# Substitutions in a minibinder against a DUF268 domain

The target was a DUF268 domain-containing protein from an Acidobacteriota bacterium.

Target sequence: MDRQYFFQDTWAFRKIYESRVAAHIDVASRIEFAGMLAAVTHVTFIDIRPAMVALKGFESRKGTIIDLPLPNASVASLSCLHVAEHIGLGRYGDPLDPLGTKKAASELQRVLATGGSLYFSLPVGKPRVCFNAHRIHSPKQVLDYFAGLDLIEFSAVDDEGRFHENVDPNAFDKSFYTCGMFWFKNLT

Starting binder: QFVITFYLRLTEKEYEKLEYELLKRANKYKRELEIEVEIEDDDDDDDDDDELRKFKIIVRILN

Folding the sequences together gives this model.
Amino acid sequence: MDRQYFFQDTWAFRKIYESRVAAHIDVASRIEFAGMLAAVTHVTFIDIRPAMVALKGFESRKGTIIDLPLPNASVASLSCLHVAEHIGLGRYGDPLDPLGTKKAASELQRVLATGGSLYFSLPVGKPRVCFNAHRIHSPKQVLDYFAGLDLIEFSAVDDEGRFHENVDPNAFDKSFYTCGMFWFKNLT
Amino acid sequence: QFVITFYLRLTEKEYEKLEYELLKRANKYKRELEIEVEIEDDDDDDDDDDELRKFKIIVRILN
């Protein structure tokens, strides 16, 4: 069992379920997560390669995280889980871009409606680039990317695979590969 | 394994360009690499992209 994906996906599912939203947009997370979530809300899954599946409550749309096909402030419930750390490293045939994760964060922030929630995750710890696999960010770097949003809760699966709910993100600024899970809201 | 350490005074934009060139070379020559960055941020809340900052950049070539 991959403990990071297990706790990440169950965490996001619970938050979205408990929010009672009628519709949710997921950006490029695991399709199994988005597919199961479609049982409890209407899910639009945005990925560079849309899924060719027929599933009640599930809609697939082509899009890139660095230029989402969505209007400003249009999305009430948004998720992007373990995706943004890969952007700009050429892993998916994308252009090399040191600012890939920052641009992805800017787009997620742009589309998030006033009062809307973003459920965002990536590995956190001591900042570094592991080319071409992923970029590791400190929690502070992530909060800076989303400076226009408010952090409601931070949760983590630490380097030992233990789940910590609603904890101080600064406790993980020196981690090796902790799963950081951020619940942001647009309170503007 | 090969390790190079740089001690440079750079703006954020200059660091971005350096990282891009490192990634481009790694991609071209099929290198696995890790770039670790430490920035001295001791007295500055300006958020000015043109400001020189002290970078310690450790590049590890893994193959």

All structures and binding changes described here came from a computational model, and none was observed experimentally.

## Round 1

E19→A + Y20→M gave a far poorer predicted binder than the starting design, the initial reference. On the binder's first helix, E19 had rested against target P98 and formed a salt bridge with target R135, while Y20 had covered target L96 and P98. With both the carboxylate and the ring gone, the binder could not be placed reliably.

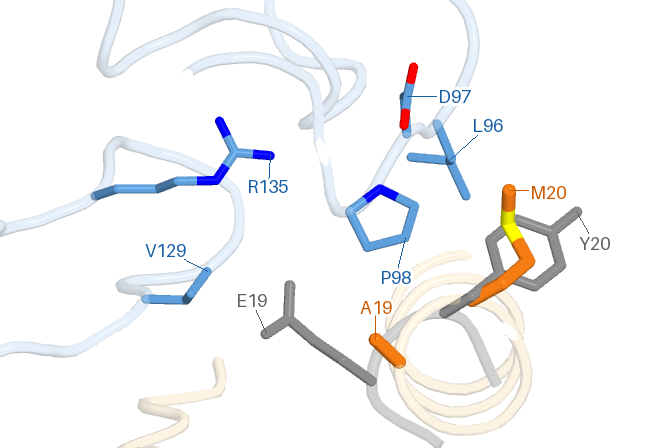
E19→A + Y20→M near target L96, P98 and R135, with old side chains gray, new ones orange and target residues blue. The close-ups each come from a single predicted structure, whose polar contacts are dashed; the discussion ignores those that don't recur across predictions.

## Round 2

With E16→D + E19→M, predicted binding was weaker. Both helix positions kept their nonpolar contacts, D16 with target L99 and M19 with target P98, but methionine could not pair with target R135. The binder's second strand also lost side-chain contacts with target K126, V129 and F131, so the cost may have been spread across the interface.

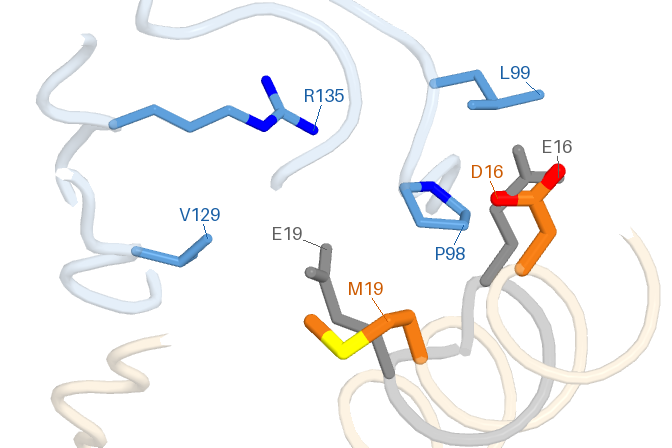
E16→D + E19→M beside target P98, L99 and R135.

## Round 3

E19→H + L33→F was predicted to diminish binding sharply. L33, on the second strand, had hydrogen-bonded backbone to backbone with target F131 and leaned on its side chain. A ring there might crowd that pairing, and histidine lacks E19's negative charge, but no dependable complex emerged to separate these explanations.

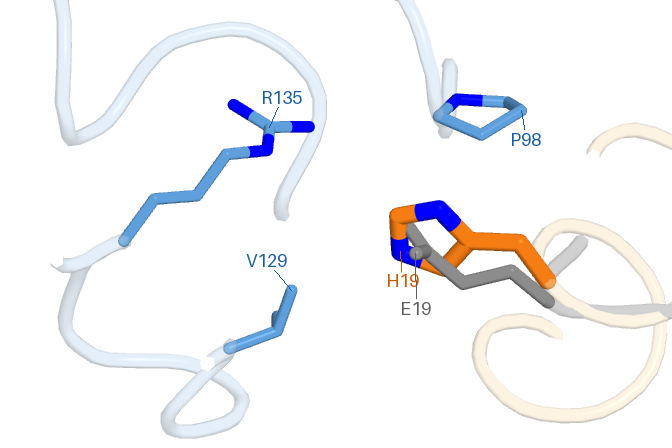
E19→H with target P98, V129 and R135.

## Round 4

Y20→D alone made the modelled interface deteriorate severely, leaving the binder's position uncertain. A short, charged side chain was probably a poor replacement for a ring lying over the nonpolar target residues L96 and P98.

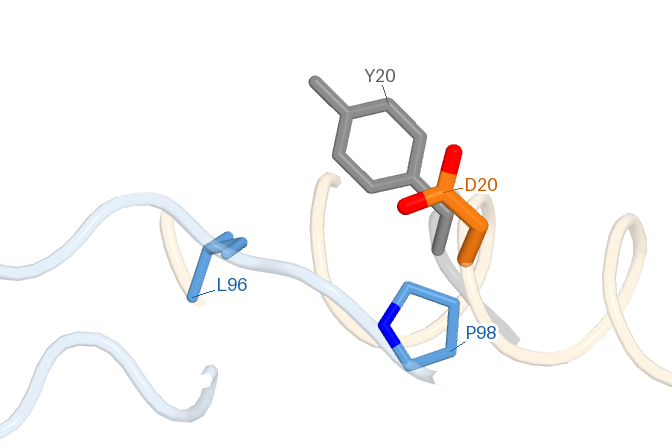
Y20→D next to target L96 and P98.

## Round 5

Predicted binding was much weaker after E16→S + E19→V. Serine offered less surface to target L99, and valine could not form a salt bridge with target R135. Both are also weaker helix formers than glutamate, though without a credible pose the cause stayed open.

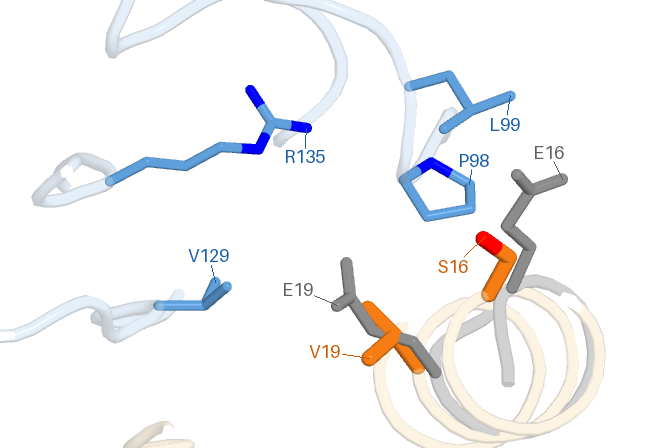
E16→S + E19→V near target P98, L99 and R135.

## Round 6

E19→Y produced a much poorer predicted binder, again with no reliable placement. This round isolated position 19, suggesting that a bulky neutral ring could not stand in for the glutamate between target P98 and R135.

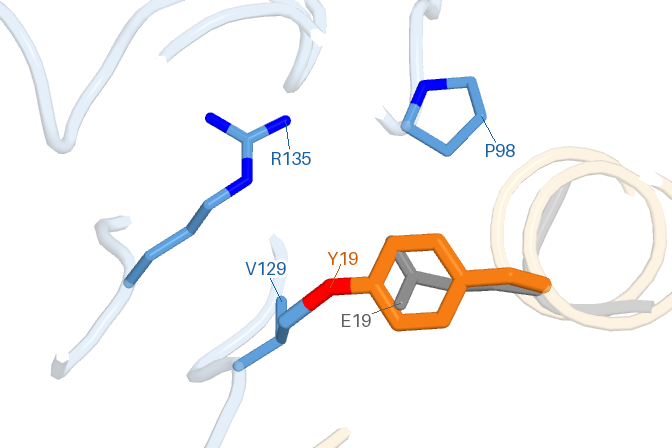
E19→Y alongside target P98, V129 and R135.

## Round 7

E38→D was predicted to boost binding, and the variant became the reference. E38, on the second strand, had formed a salt bridge with target K126, which the shorter aspartate only grazed. The contacts did not explain the gain, although binder E36 still offered that lysine a partner.

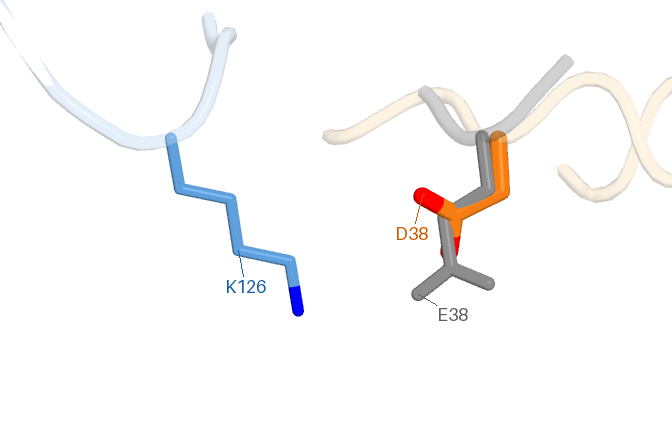
E38→D and target K126.

## Round 8

The modelled interface deteriorated markedly with L23→Y + E32→N. In the helix, L23 had contacted target F131, and tyrosine reached further, to target L89, P98 and V129. Loop residue 32 stayed peripheral, brushing target F131 and now N132. Meanwhile binder E19 lost its salt bridge to target R135, and binder I35 its side-chain contact with target V129.

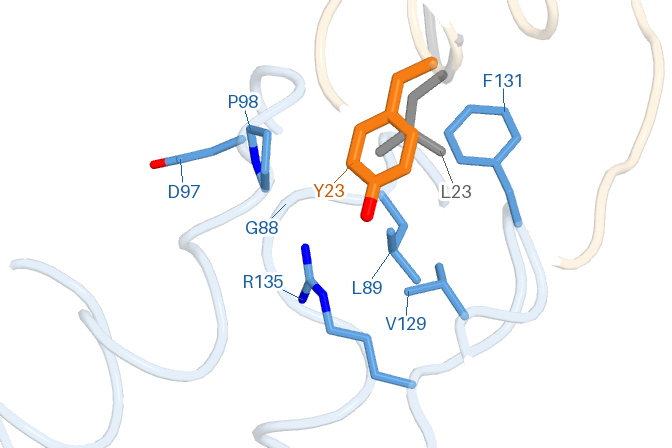
L23→Y among target L89, P98, V129, F131 and R135.

## Round 9

L23→Y by itself also gave a far poorer predicted binder. The ring met target L89, L96 and F131, but the binder shifted and its I35 side chain again left target V129. The larger residue apparently did not fit these surroundings without displacing the binder.

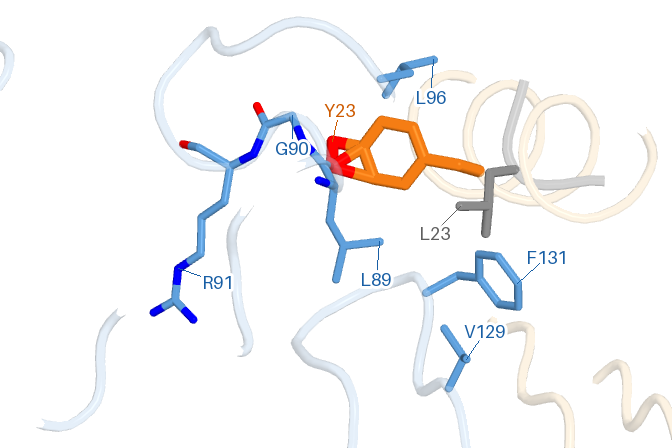
L23→Y near target L89, L96, V129 and F131.

## Round 10

For L23→V + L33→Y, predicted binding was far weaker. Both leucines had lain against target F131, one from the helix and one from the strand. Shrinking one and enlarging the other may have spoiled that fit, but the model settled on no trustworthy arrangement.

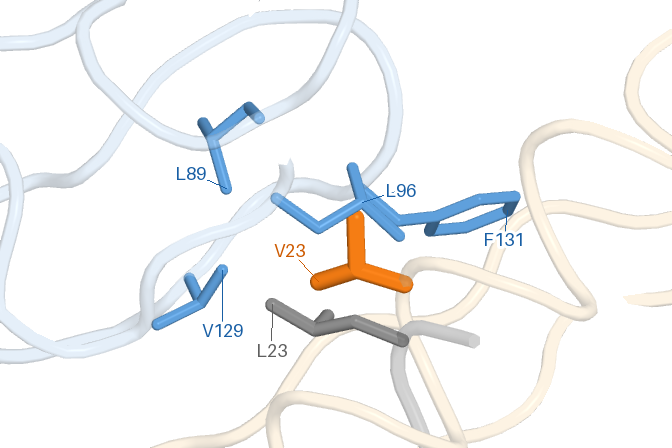
L23→V with target L89, L96, V129 and F131.

## Round 11

L33→Y + E34→M was predicted to diminish binding greatly. Neither strand residue kept a consistent target contact, which cost the backbone hydrogen bond to target F131 and E34's salt bridge with target R128. The binder moved, and its I35 lost the backbone bond to target V129. New helix contacts with target L89, P98 and F131 evidently did not compensate for the lost strand pairing.

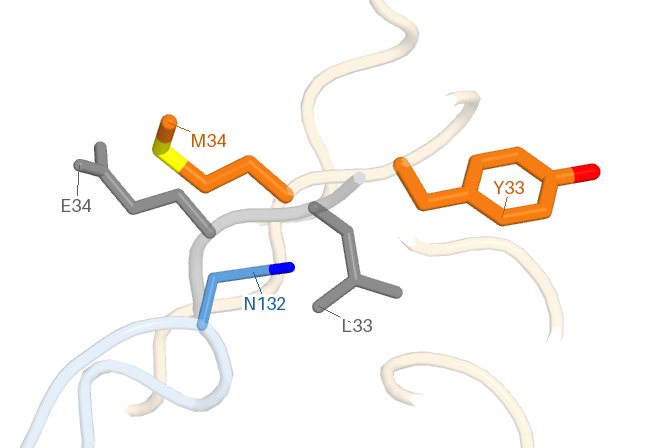
L33→Y + E34→M near target N132, with the old binder superimposed on the new pose.

## Round 12

E19→T + I35→V yielded a much poorer predicted binder that could not be positioned with confidence. Valine normally suits a strand, though it offered target V129 less surface than isoleucine. Threonine gave up the charge pairing with target R135, and either substitution could have been responsible.

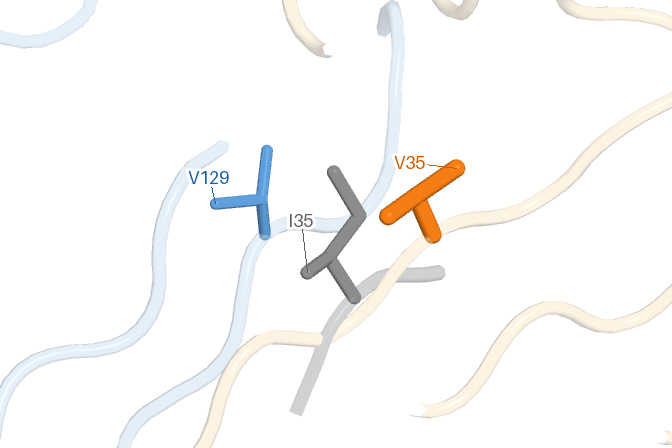
I35→V by target V129, with the variant overlaid on the earlier design's pose.

## Round 13

After L33→H + I35→E, the modelled interface deteriorated drastically and no convincing pose remained. These positions had supplied the backbone hydrogen bonds to target F131 and V129. Polar side chains can leave such bonds intact, but probably suited those hydrophobic neighbours badly.

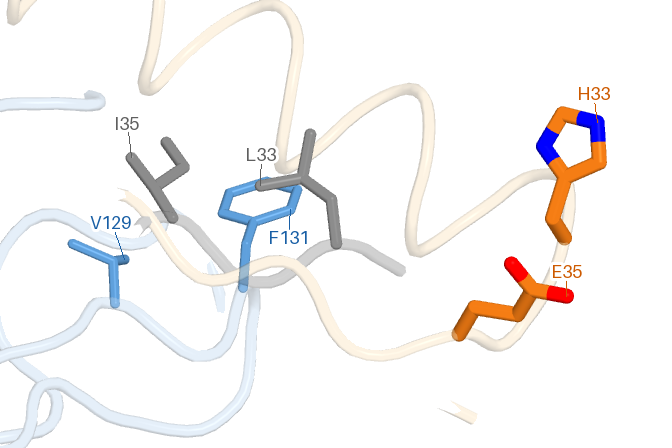
L33→H + I35→E beside target V129 and F131, with the variant placed on the earlier design's pose.

## Round 14

Predicted binding was far weaker with N27→Y + I35→D. Helix residue N27 had touched target L96 and F131, where tyrosine would demand more room. Aspartate, a poor strand former, also put a charge at the position facing target V129. The complex was too uncertain to apportion blame.

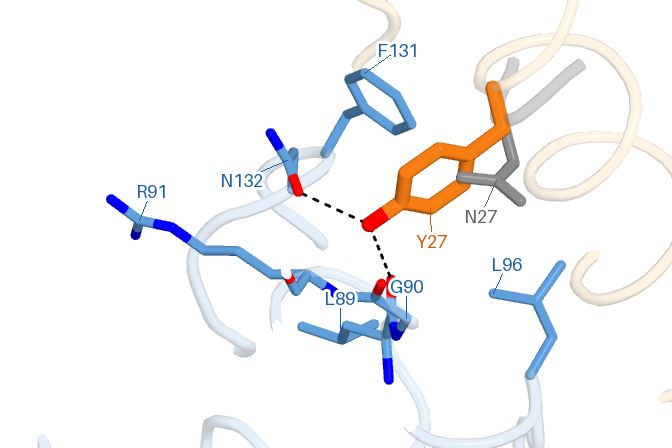
N27→Y near target L89, L96, F131 and N132.

## Round 15

E34→I + D42→P was predicted to diminish binding steeply, with no well-defined pose. Isoleucine removed the salt bridge to target R128, a plausible cause. Loop residue D42 had made no lasting target contact, but proline could have altered the binder's own backbone.

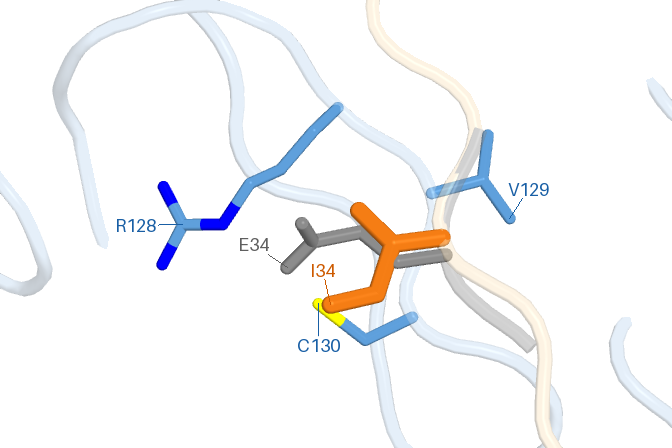
E34→I with target R128, V129 and C130.

## Round 16

Y20→I + K24→I made a far poorer predicted binder. I20 still met target L96 and P98, and helix residue 24 went from skimming target L96 to resting on it, while binder N27 lost its contact there. These modest changes hardly explained so large a drop, though isoleucine may have been an inadequate match for the flat ring at 20.

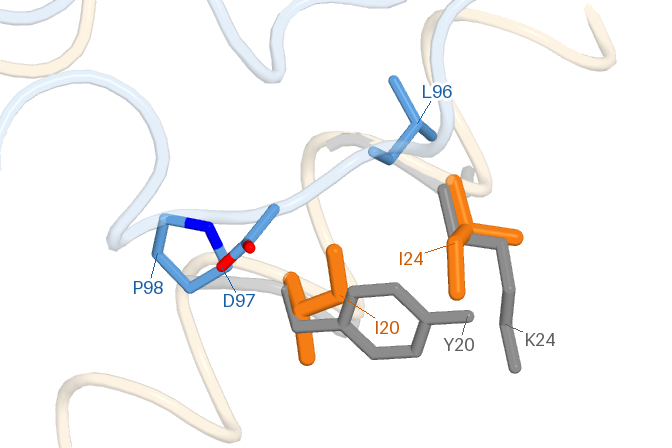
Y20→I + K24→I next to target L96, D97 and P98.

## Round 17

With L23→Y + N27→Q, the modelled interface improved, giving a new reference. Y23 spanned target L89, L96, P98, V129 and F131, while Q27, one helical turn away, kept target L96 and released F131. The gain came despite losing binder E19's salt bridge to target R135, I35's side-chain contact with target V129 and E36's packing against target K126.

Since L23→Y alone had fared badly, glutamine presumably helped accommodate the ring. N27→Q was never tested separately.

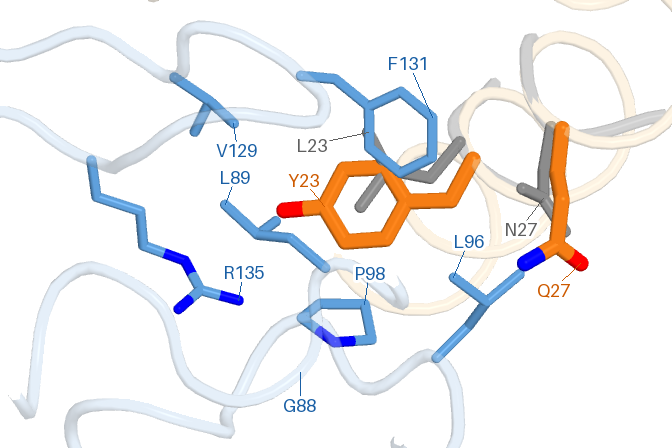
L23→Y + N27→Q amid target L89, L96, P98, V129, F131 and R135.

## Round 18

E16→Y + R31→L gave a better predicted binder and was carried forward. Y16 kept the contact with target L99 and extended it to P98, while loop residue 31 only brushed target F131, as before. Binder Y23 also gained a hydrogen bond to target R135. Broader coverage of the nonpolar target loop was a plausible reason, although neither substitution was isolated.

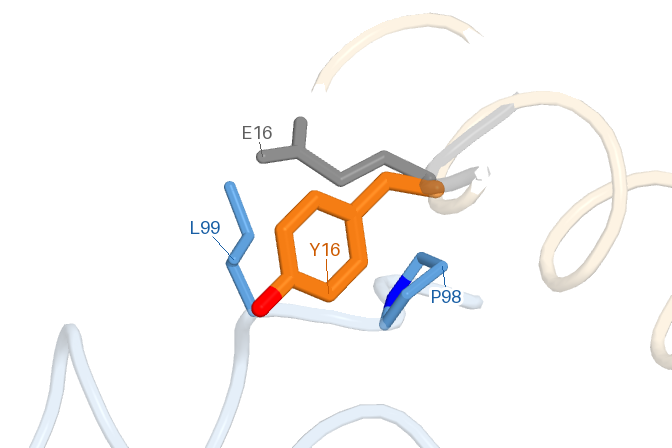
E16→Y beside target P98 and L99.

## The final design and what the target favors

The best design overall carried E16→Y + L23→Y + N27→Q + R31→L + E38→D. Its predicted binding was far stronger than the starting design's, and its interface was modelled with confidence.

Final binder: QFVITFYLRLTEKEYYKLEYELYKRAQKYKLELEIEVDIEDDDDDDDDDDELRKFKIIVRILN

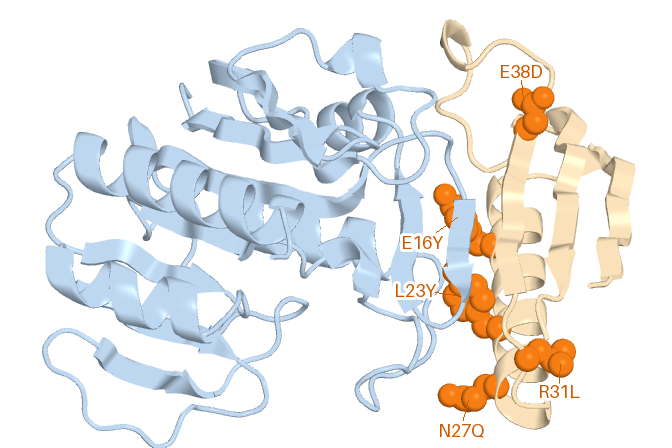
The whole final complex, with the target pale blue, the binder pale orange and side chains that differ from the start as orange spheres.

The predictions favored a helix presenting aromatic rings to the target's hydrophobic patch: Y16 over target P98 and L99, Y20 over target L96 and P98, and Y23 reaching from target L89 to F131 while hydrogen-bonding to target R135. Y23 helped only in company with Q27, and small A26 sat against target F131. Glutamate remained the preferred residue at binder position 19, even though its salt bridge was absent from the final model.

They also favored a binder strand paired with the target's, with hydrophobic L33 and I35 making backbone hydrogen bonds to target F131 and V129. Acidic E34 and E36 matched target R128 and K126, while the shorter aspartate was preferred at 38.

The predictions argued against replacing binder E19 or Y20, and against enlarging position 23 on its own. Variants with rings at 33, acids at 35 or nonpolar residues at 34 also fared badly, although each carried a second substitution.